Editing a nanobody against a GntR family transcriptional regulator

The target is a GntR family transcriptional regulator from Propionibacteriales: MSTPAPSDLPALRLDPASALPVAEQIQVQVVDLVTSGVLPPGRRLPPVRTLAATLGVAPGTVAKAYRGLEQEGFVETAGRNGTVVADQRVEATARTRQQLRAVLQPLLDEGMSSAEVLRLVRSVLGG

The starting nanobody, numbered sequentially along its chain, is: DVQLVESGGGLVQPGGSLRLSCAASESIFSFHAMAWYRQGPGEQRELVAVIFSYGYIYYADSVKGRFTISRDNAKNMVYLLMSNLRPEDTAVYYCNRGRLSPWGQGTQVTVSS

In silico complex, binder last:
Amino acid sequence: MSTPAPSDLPALRLDPASALPVAEQIQVQVVDLVTSGVLPPGRRLPPVRTLAATLGVAPGTVAKAYRGLEQEGFVETAGRNGTVVADQRVEATARTRQQLRAVLQPLLDEGMSSAEVLRLVRSVLGG
Amino acid sequence: DVQLVESGGGLVQPGGSLRLSCAASESIFSFHAMAWYRQGPGEQRELVAVIFSYGYIYYADSVKGRFTISRDNAKNMVYLLMSNLRPEDTAVYYCNRGRLSPWGQGTQVTVSS
């Protein structure tokens, strides 16, 4: 017995009076659902038009939110399964690499060699 | 660098109540979600309840109607009121900000006659 695609997401609460655009509200709240574990990896999100109808918003608004979630690595397109929650381990690793680059790049820009940077990192790790 | 300290656990008889507290060492004002998790003997940690910054609350099915999560951003506190406790609620309870912080030591809840 197959379960139909969901028509809604738990915990979504849109505030039309908010200064935050609706697409951003959806995006922020889905990130909270993913990171808290309410939406586990592999969980199917509702199709764009289905969620838009449920929320009473334009389909383009939901599509924009889903694109933002995908660009940030929280969801992915899974062919005929539609949009699913991405593996958080991969996203956490990618985010950590970007944060590390932001710390290290100024050192490289000041002329520190790659070998010197590696030595610094090794010393931070206790080696 | 934010520490979350759980407290309020203890030994209680079935049908009893406990109130767990989660104190943050720093401001939690910017946190979007605060949650309670639990880990029973030999089990994986599981989500119990989440309270989101916009006020919506999620409960695992196993605790709906018995547990109440709340937050007080001004005091940097999150609470879990547990009522009608059952032996299967026995676990170490942890709070976290959507699994984004290191896990604390937790607080032990033991429900036994």

All structures and changes in binding described here are computed predictions, not measurements.

1. The template, meaning the best design so far, is at first the starting nanobody. Its A33 rests against target D32, and its F52 against target A11, D32 and L33. How does A33G+F52Y affect binding? Prediction: Very unfavourably. The mutant cannot be placed reliably on the target. Losing a methyl group or burying a new hydroxyl could each be costly, but the two effects cannot be separated.

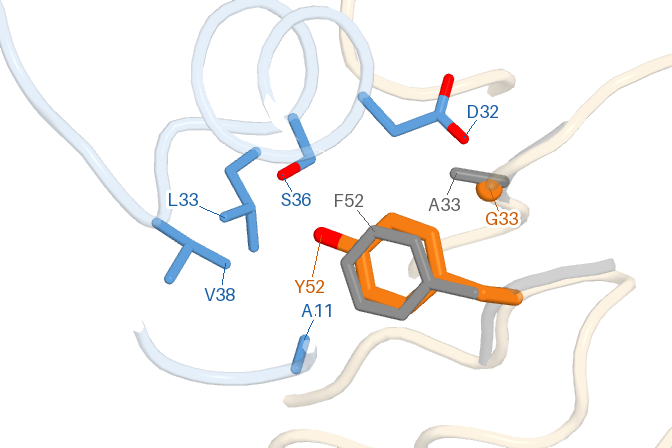
A33G+F52Y laid onto the template's pose near target A11, D32 and L33, with old side chains gray, new ones orange and target residues blue. Throughout, dashed lines are the polar contacts of just the one model drawn; the text goes by what most predictions agree on, which may be fewer bonds.

2. Binder Y54 hydrogen-bonds to the backbone of target A11 and lies against A11, R13 and Q29. Does Y54E retain, exceed or fall short of the template's binding? Prediction: It falls far short. No dependable binding arrangement emerges. Glutamate gives up the ring's broad surface, and its charge may be unwelcome near target D32.

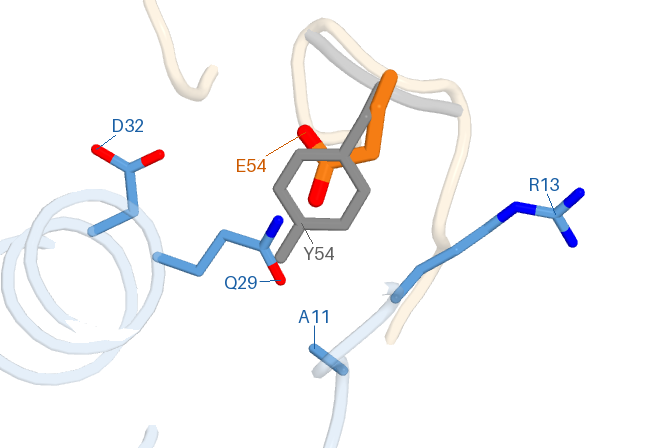
Y54E laid onto the template's pose, with target A11, R13, Q29 and D32.

3. Binder Y56 leans on target A11. Does Y56G gain or lose affinity? Prediction: It gains affinity and becomes the template. Glycine only grazes target A11 and R13, but the binder shifts: its G55 backbone hydrogen-bonds to target R13, and its Y58 reaches target P10. Packing is lost between binder Y54 and target A11, and between binder L100 and target T35. Removing the ring probably lets this loop, CDR2, settle into a better position.

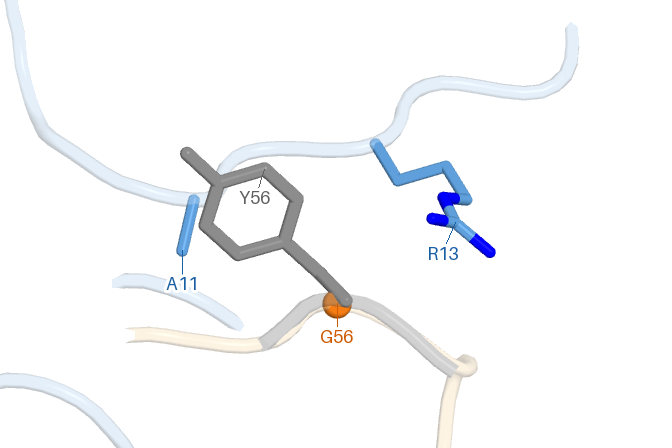
Y56G beside target A11 and R13, with the old binder laid onto the new pose.

4. Binder F52 sits against target A11, D32 and L33. Is the F52A mutant a better binder than the template? Prediction: No, it is a much poorer one. Alanine keeps only a faint touch on target D32, so it probably leaves a gap where the ring covered a largely nonpolar patch.

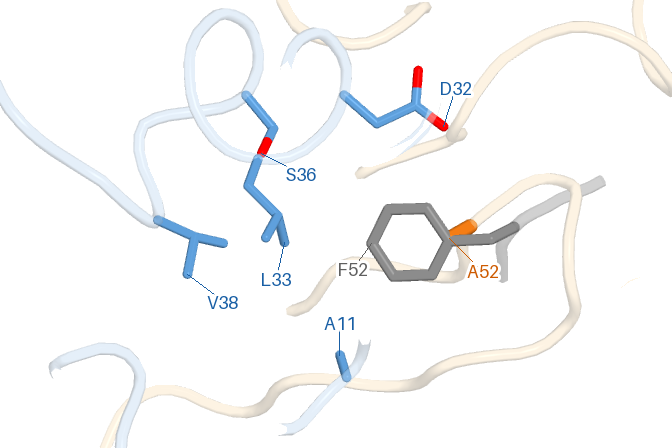
F52A with target A11, D32 and L33.

5. Binder Y58 covers target P10 and V38. Is Y58N a gain, a loss or neutral for binding? Prediction: A large loss. The binder's placement becomes uncertain. A short, polar amide is presumably a poor substitute for an aromatic ring against proline and valine.

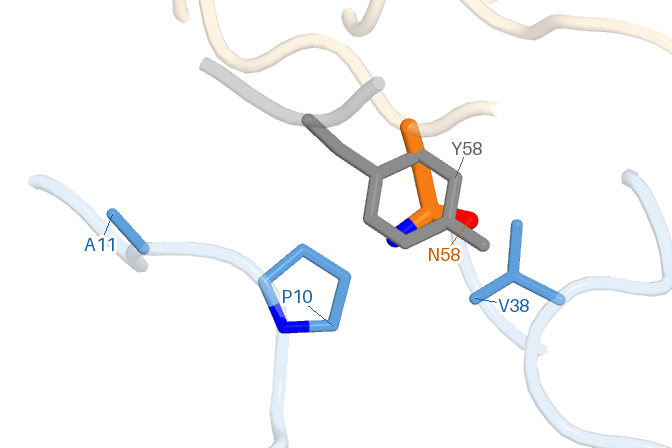
Y58N with target P10, A11 and V38.

6. Binder A33 contacts target D32. Could A33R boost binding? Prediction: No, it likely reduces binding sharply. No convincing complex forms. Although arginine could in principle pair with aspartate, there may be too little room here for so long a side chain.

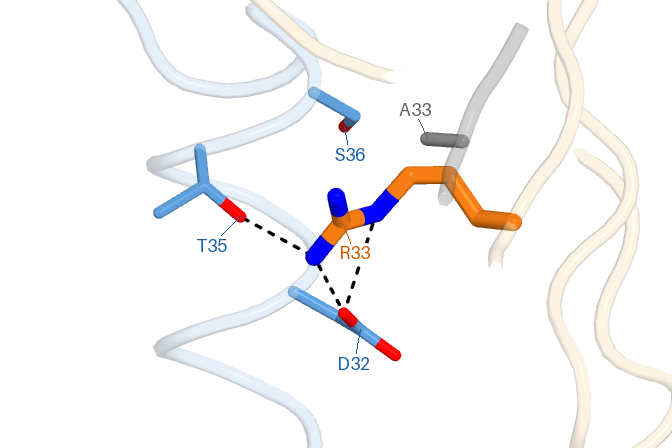
A33R with target D32, T35 and S36.

7. The template's Y58 still lies over target P10 and V38. What is the effect of Y58T? Prediction: Unfavourable; binding suffers greatly. As with asparagine, the binder finds no reliable position. Threonine offers a methyl group, but probably lacks the reach and breadth of the ring.

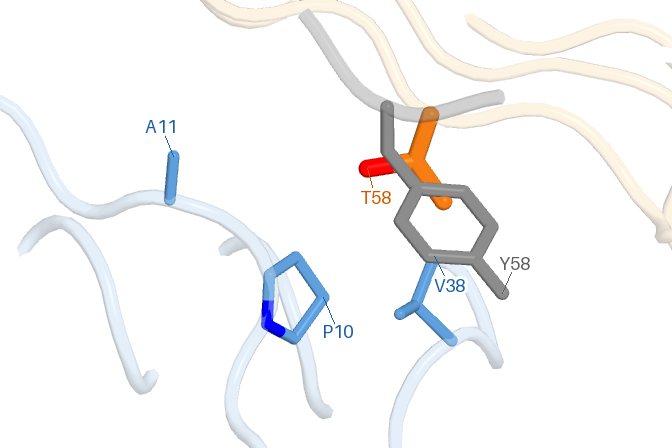
Y58T with target P10, A11 and V38.

8. Binder Y58 meets target P10 and V38, while binder G98 just brushes target T35 and S36. Does Y58R+G98R match, exceed or fall short of the template? Prediction: Its binding falls far short. The complex is too uncertain to assign contacts. Losing Y58 could be enough, given mutants 5 and 7, so the effect of G98R itself is unknown.

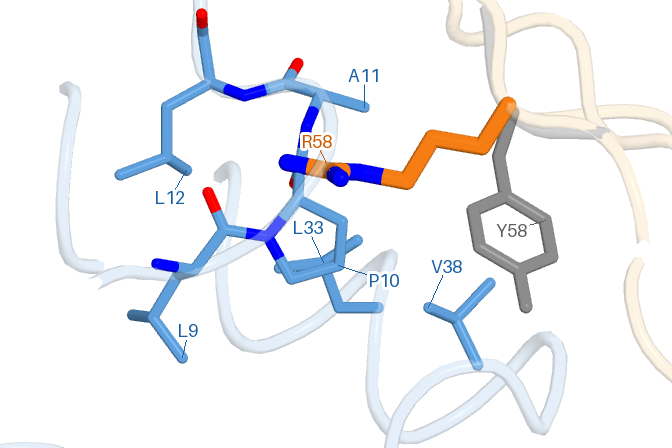
Y58R laid onto the template's pose, with target P10, A11, L33 and V38.

9. Binder F31 has no lasting contact with the target, while Y54 hydrogen-bonds to the target's A11 backbone and touches its R13 and Q29. Does F31S+Y54L gain or lose affinity? Prediction: Neither; affinity is about the same, and the template stays. Binder S31 also makes no lasting contact, and L54 nestles against target L20, Q25, V28 and Q29. Binder S53 gains hydrogen bonds to target D32, and binder R99 a backbone-to-backbone bond with target T35. However, binder G55 loses its bond to target R13, and R99 its packing against target S36. These changes may cancel.

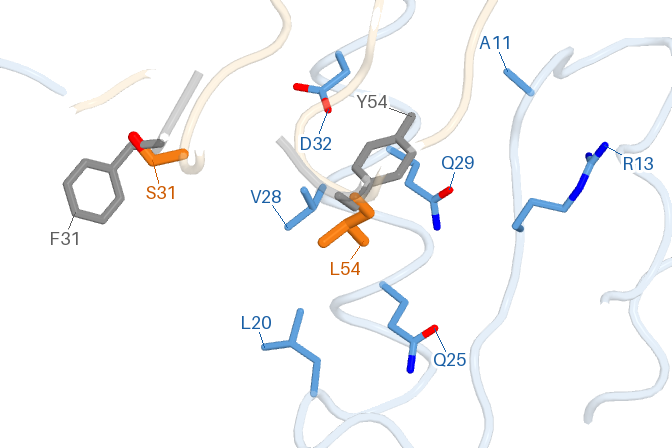
F31S+Y54L with target R13, L20, Q25, V28, Q29 and D32.

10. Binder F52 contacts target A11, D32 and L33, and binder L100 scarcely reaches target T35. Is F52L+L100D a gain, a loss or neutral? Prediction: Neutral for binding, and the pair is not kept. Binder L52 retains target A11 and L33, and D100 forms salt bridges with target R97 and R101. The binder shifts, losing both Y54's packing and G55's hydrogen bond with target R13. That loss may offset the salt bridges, which often contribute little when exposed to water.

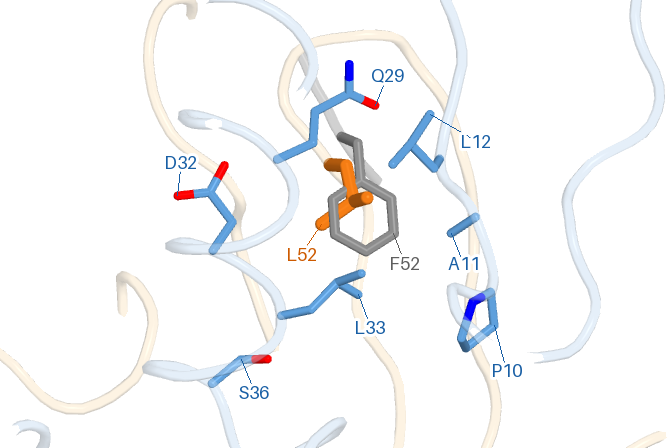
F52L with target A11, D32 and L33.

11. The backbone of binder G55 hydrogen-bonds to target R13. Could G55W strengthen binding? Prediction: No, it likely weakens binding greatly. Tryptophan keeps that bond, adds one to target D32, and presses against target L12, R13, Q29 and L33. But the binder moves, drawing its F52 off target A11 and its Y54 off target R13 and Q29. The bulky ring seems to win its contacts at its neighbours' expense.

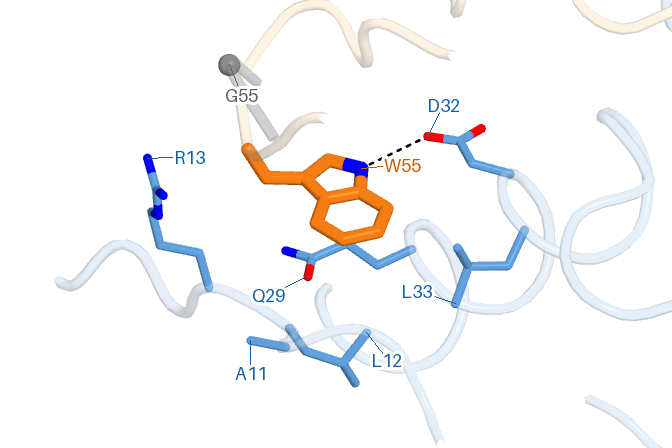
G55W with target L12, R13, Q29, D32 and L33, the old binder laid onto the new pose.

12. Binder F52 lies against target A11, D32 and L33, while binder R99 hydrogen-bonds to the target's T35 backbone and touches its S36. How does F52L+R99I affect binding? Prediction: Favourably; binding improves, and both edits enter the template. Binder L52 keeps target A11 and L33, and I99 meets target E91. Binder Y54 exchanges target R13 for D15 and Q25. Leucine appears large enough to cover the patch that alanine could not, but neither edit is tested alone, so the credit belongs to the pair.

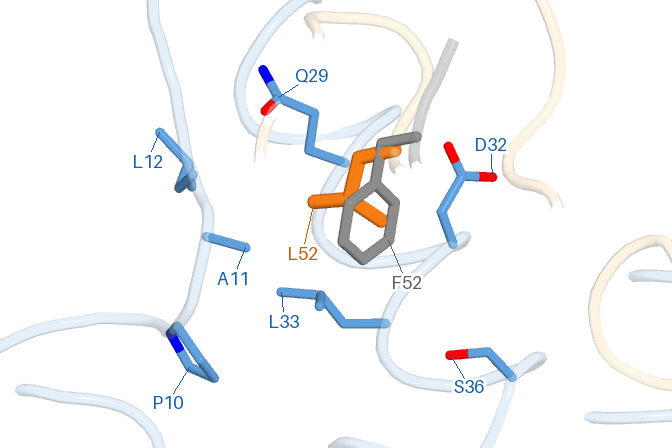
F52L among target A11, Q29, D32 and L33.

13. Binder F29 makes no persistent contact with the target. Does F29S retain, exceed or fall short of the template's binding? Prediction: It falls short. Serine makes no persistent contact either, and binder H32 gains one with target D32. The contacts do not explain the decline; perhaps the phenylalanine supports the shape of CDR1.

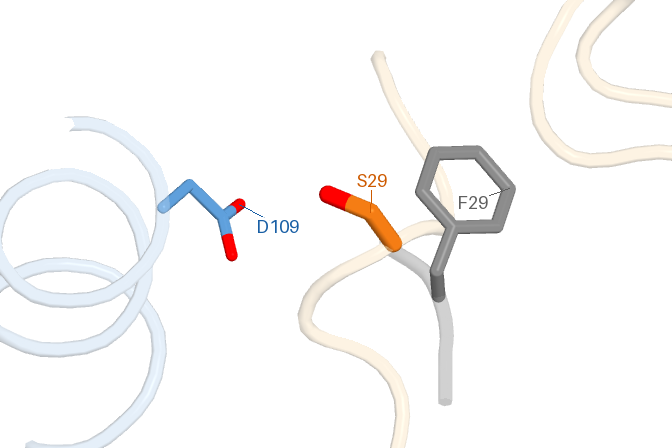
F29S with target D109.

14. Binder G56 only skims target A11 and R13. Does G56V gain or lose affinity? Prediction: It loses a great deal. Valine finds no stable contact, binder L52 parts from target A11, and binder Y54 parts from target D15. A branched side chain may hinder a loop shape that glycine adopts easily.

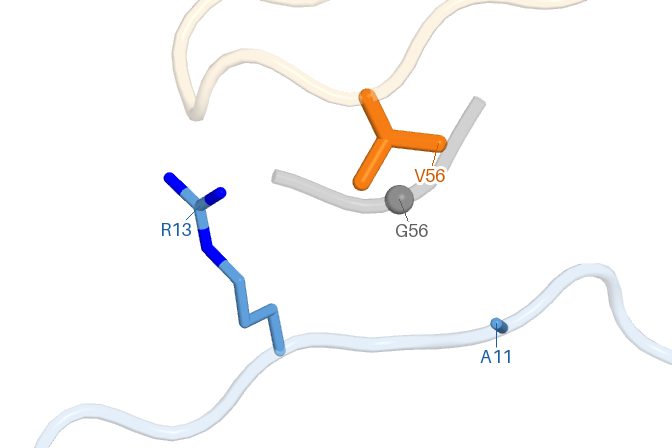
G56V with target A11 and R13.

15. Binder Y54 rests on target D15, Q25 and Q29, and binder I57 lightly touches target A11. Does Y54G+I57Q make a better binder than the template? Prediction: No, a poorer one. Binder G54 merely grazes target R13 and Q29, Q57 remains marginal at target A11, and L100 loses a contact with target A94. The missing bulk at position 54 is a plausible cause, though the edits are not separated.

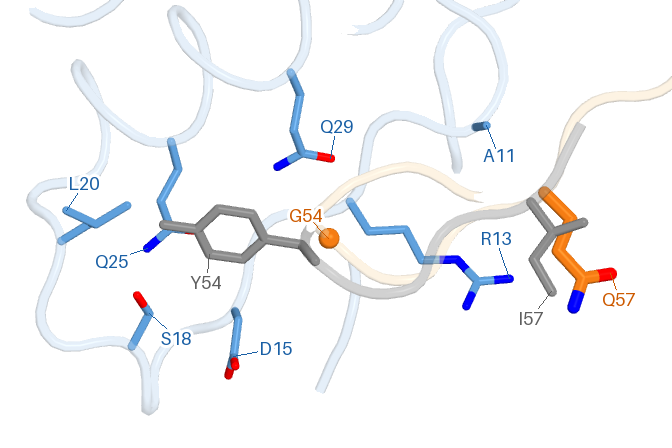
Y54G+I57Q with target A11, R13, D15, Q25 and Q29.

16. Binder G56 has only glancing contact with target A11 and R13. Is G56Y, which restores the starting residue, a gain, a loss or neutral? Prediction: A large loss of binding. No trustworthy placement is found. Together with mutants 3 and 14, this suggests that the loop fits best with no side chain here.

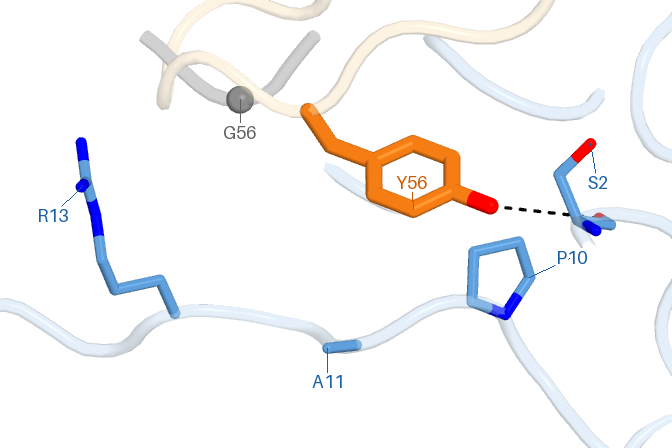
G56Y with target P10, A11 and R13.

17. Binder Y54 contacts target D15, Q25 and Q29. Could Y54L alone boost binding? Prediction: Yes, it likely does, and it joins the template. Leucine fits against target L20, Q25, V28 and Q29, while its backbone hydrogen-bonds to target R13. Its branched nonpolar tip probably suits the target's leucine and valine. Mutant 9 carries the same edit without a gain, so either the accompanying F31S or the earlier template may mask the benefit.

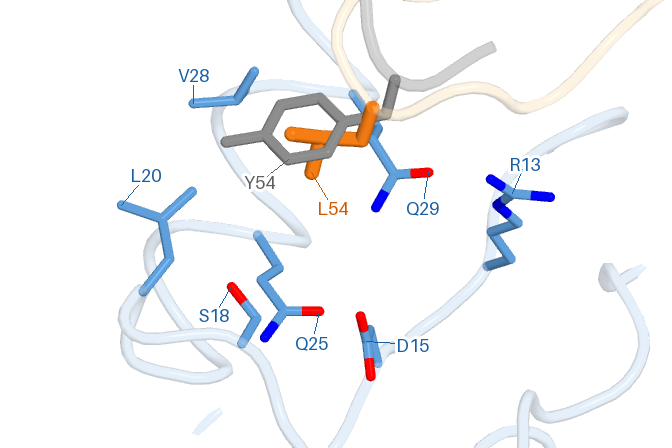
Y54L with target R13, L20, Q25, V28 and Q29.

18. Binder A33 rests against target D32, to which binder S53 hydrogen-bonds through both backbone and side chain. What is the effect of A33V+S53N? Prediction: Unfavourable; binding suffers severely. The mutant has no well-defined position on the target. Both edits add bulk around the same aspartate and may disrupt its hydrogen bonds, although either could be responsible.

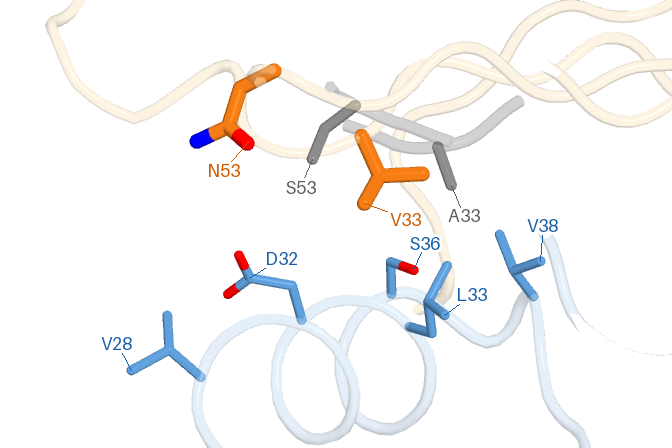
A33V+S53N with target V28, D32, L33 and S36.

19. In the current template, I99 makes a backbone-to-backbone hydrogen bond with target T35 and touches target G37. Does I99M retain, exceed or fall short of the template's binding? Prediction: It roughly retains it, and the template stays. Methionine keeps the bond but not the packing against target G37, while binder L100 gains target R95. A backbone bond needs no particular side chain, which may explain the tolerance.

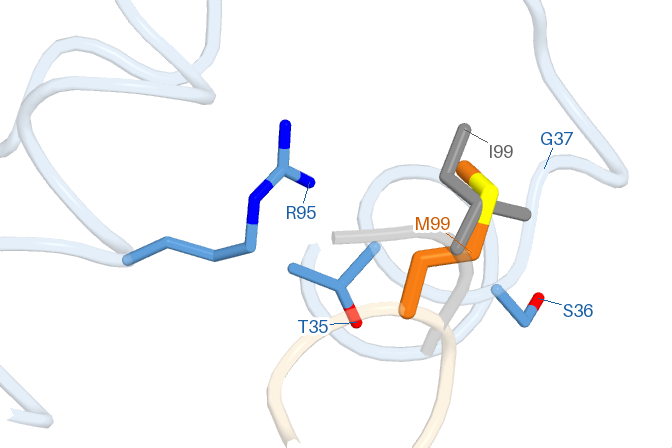
I99M with target T35, S36, G37 and R95.

The best design is mutant 17, which carries F52L+Y54L+Y56G+R99I. Its interface is modelled with confidence, and it is predicted to bind far better than the starting nanobody.

Its sequence is: DVQLVESGGGLVQPGGSLRLSCAASESIFSFHAMAWYRQGPGEQRELVAVILSLGGIYYADSVKGRFTISRDNAKNMVYLLMSNLRPEDTAVYYCNRGILSPWGQGTQVTVSS

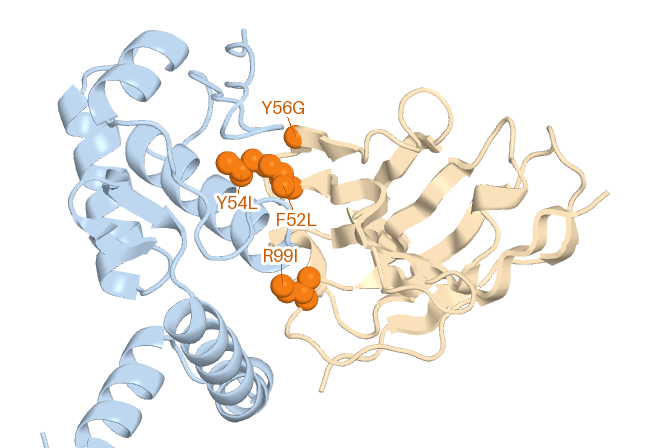
The final complex, with the target pale blue, the binder pale orange and side chains that differ from the start as orange spheres.

Against this target, the predictions favour an interface carried mainly by CDR2. Binder position 52 calls for a substantial nonpolar side chain, leucine or phenylalanine, against target A11 and L33. Position 54 does best with leucine, which reaches target L20 and V28, and position 58 with tyrosine over target P10 and V38. Glycine is preferred at 55 and 56. Around target D32, the favoured binder residues are small: A33 for packing and S53 for hydrogen bonds.

Outside that core, binder position 99 accepts isoleucine or methionine while its backbone bonds to target T35. The binder's framework residues Y37 and V50 meet target S36, and its L47 meets target V38, though no mutant tests them.

The predictions argue against bulk at binder positions 33, 55 and 56, alanine at 52, glutamate at 54, short polar replacements for Y58, and serine in place of F29. They also give little reason to add contacts that pull CDR2 away from its place on the target.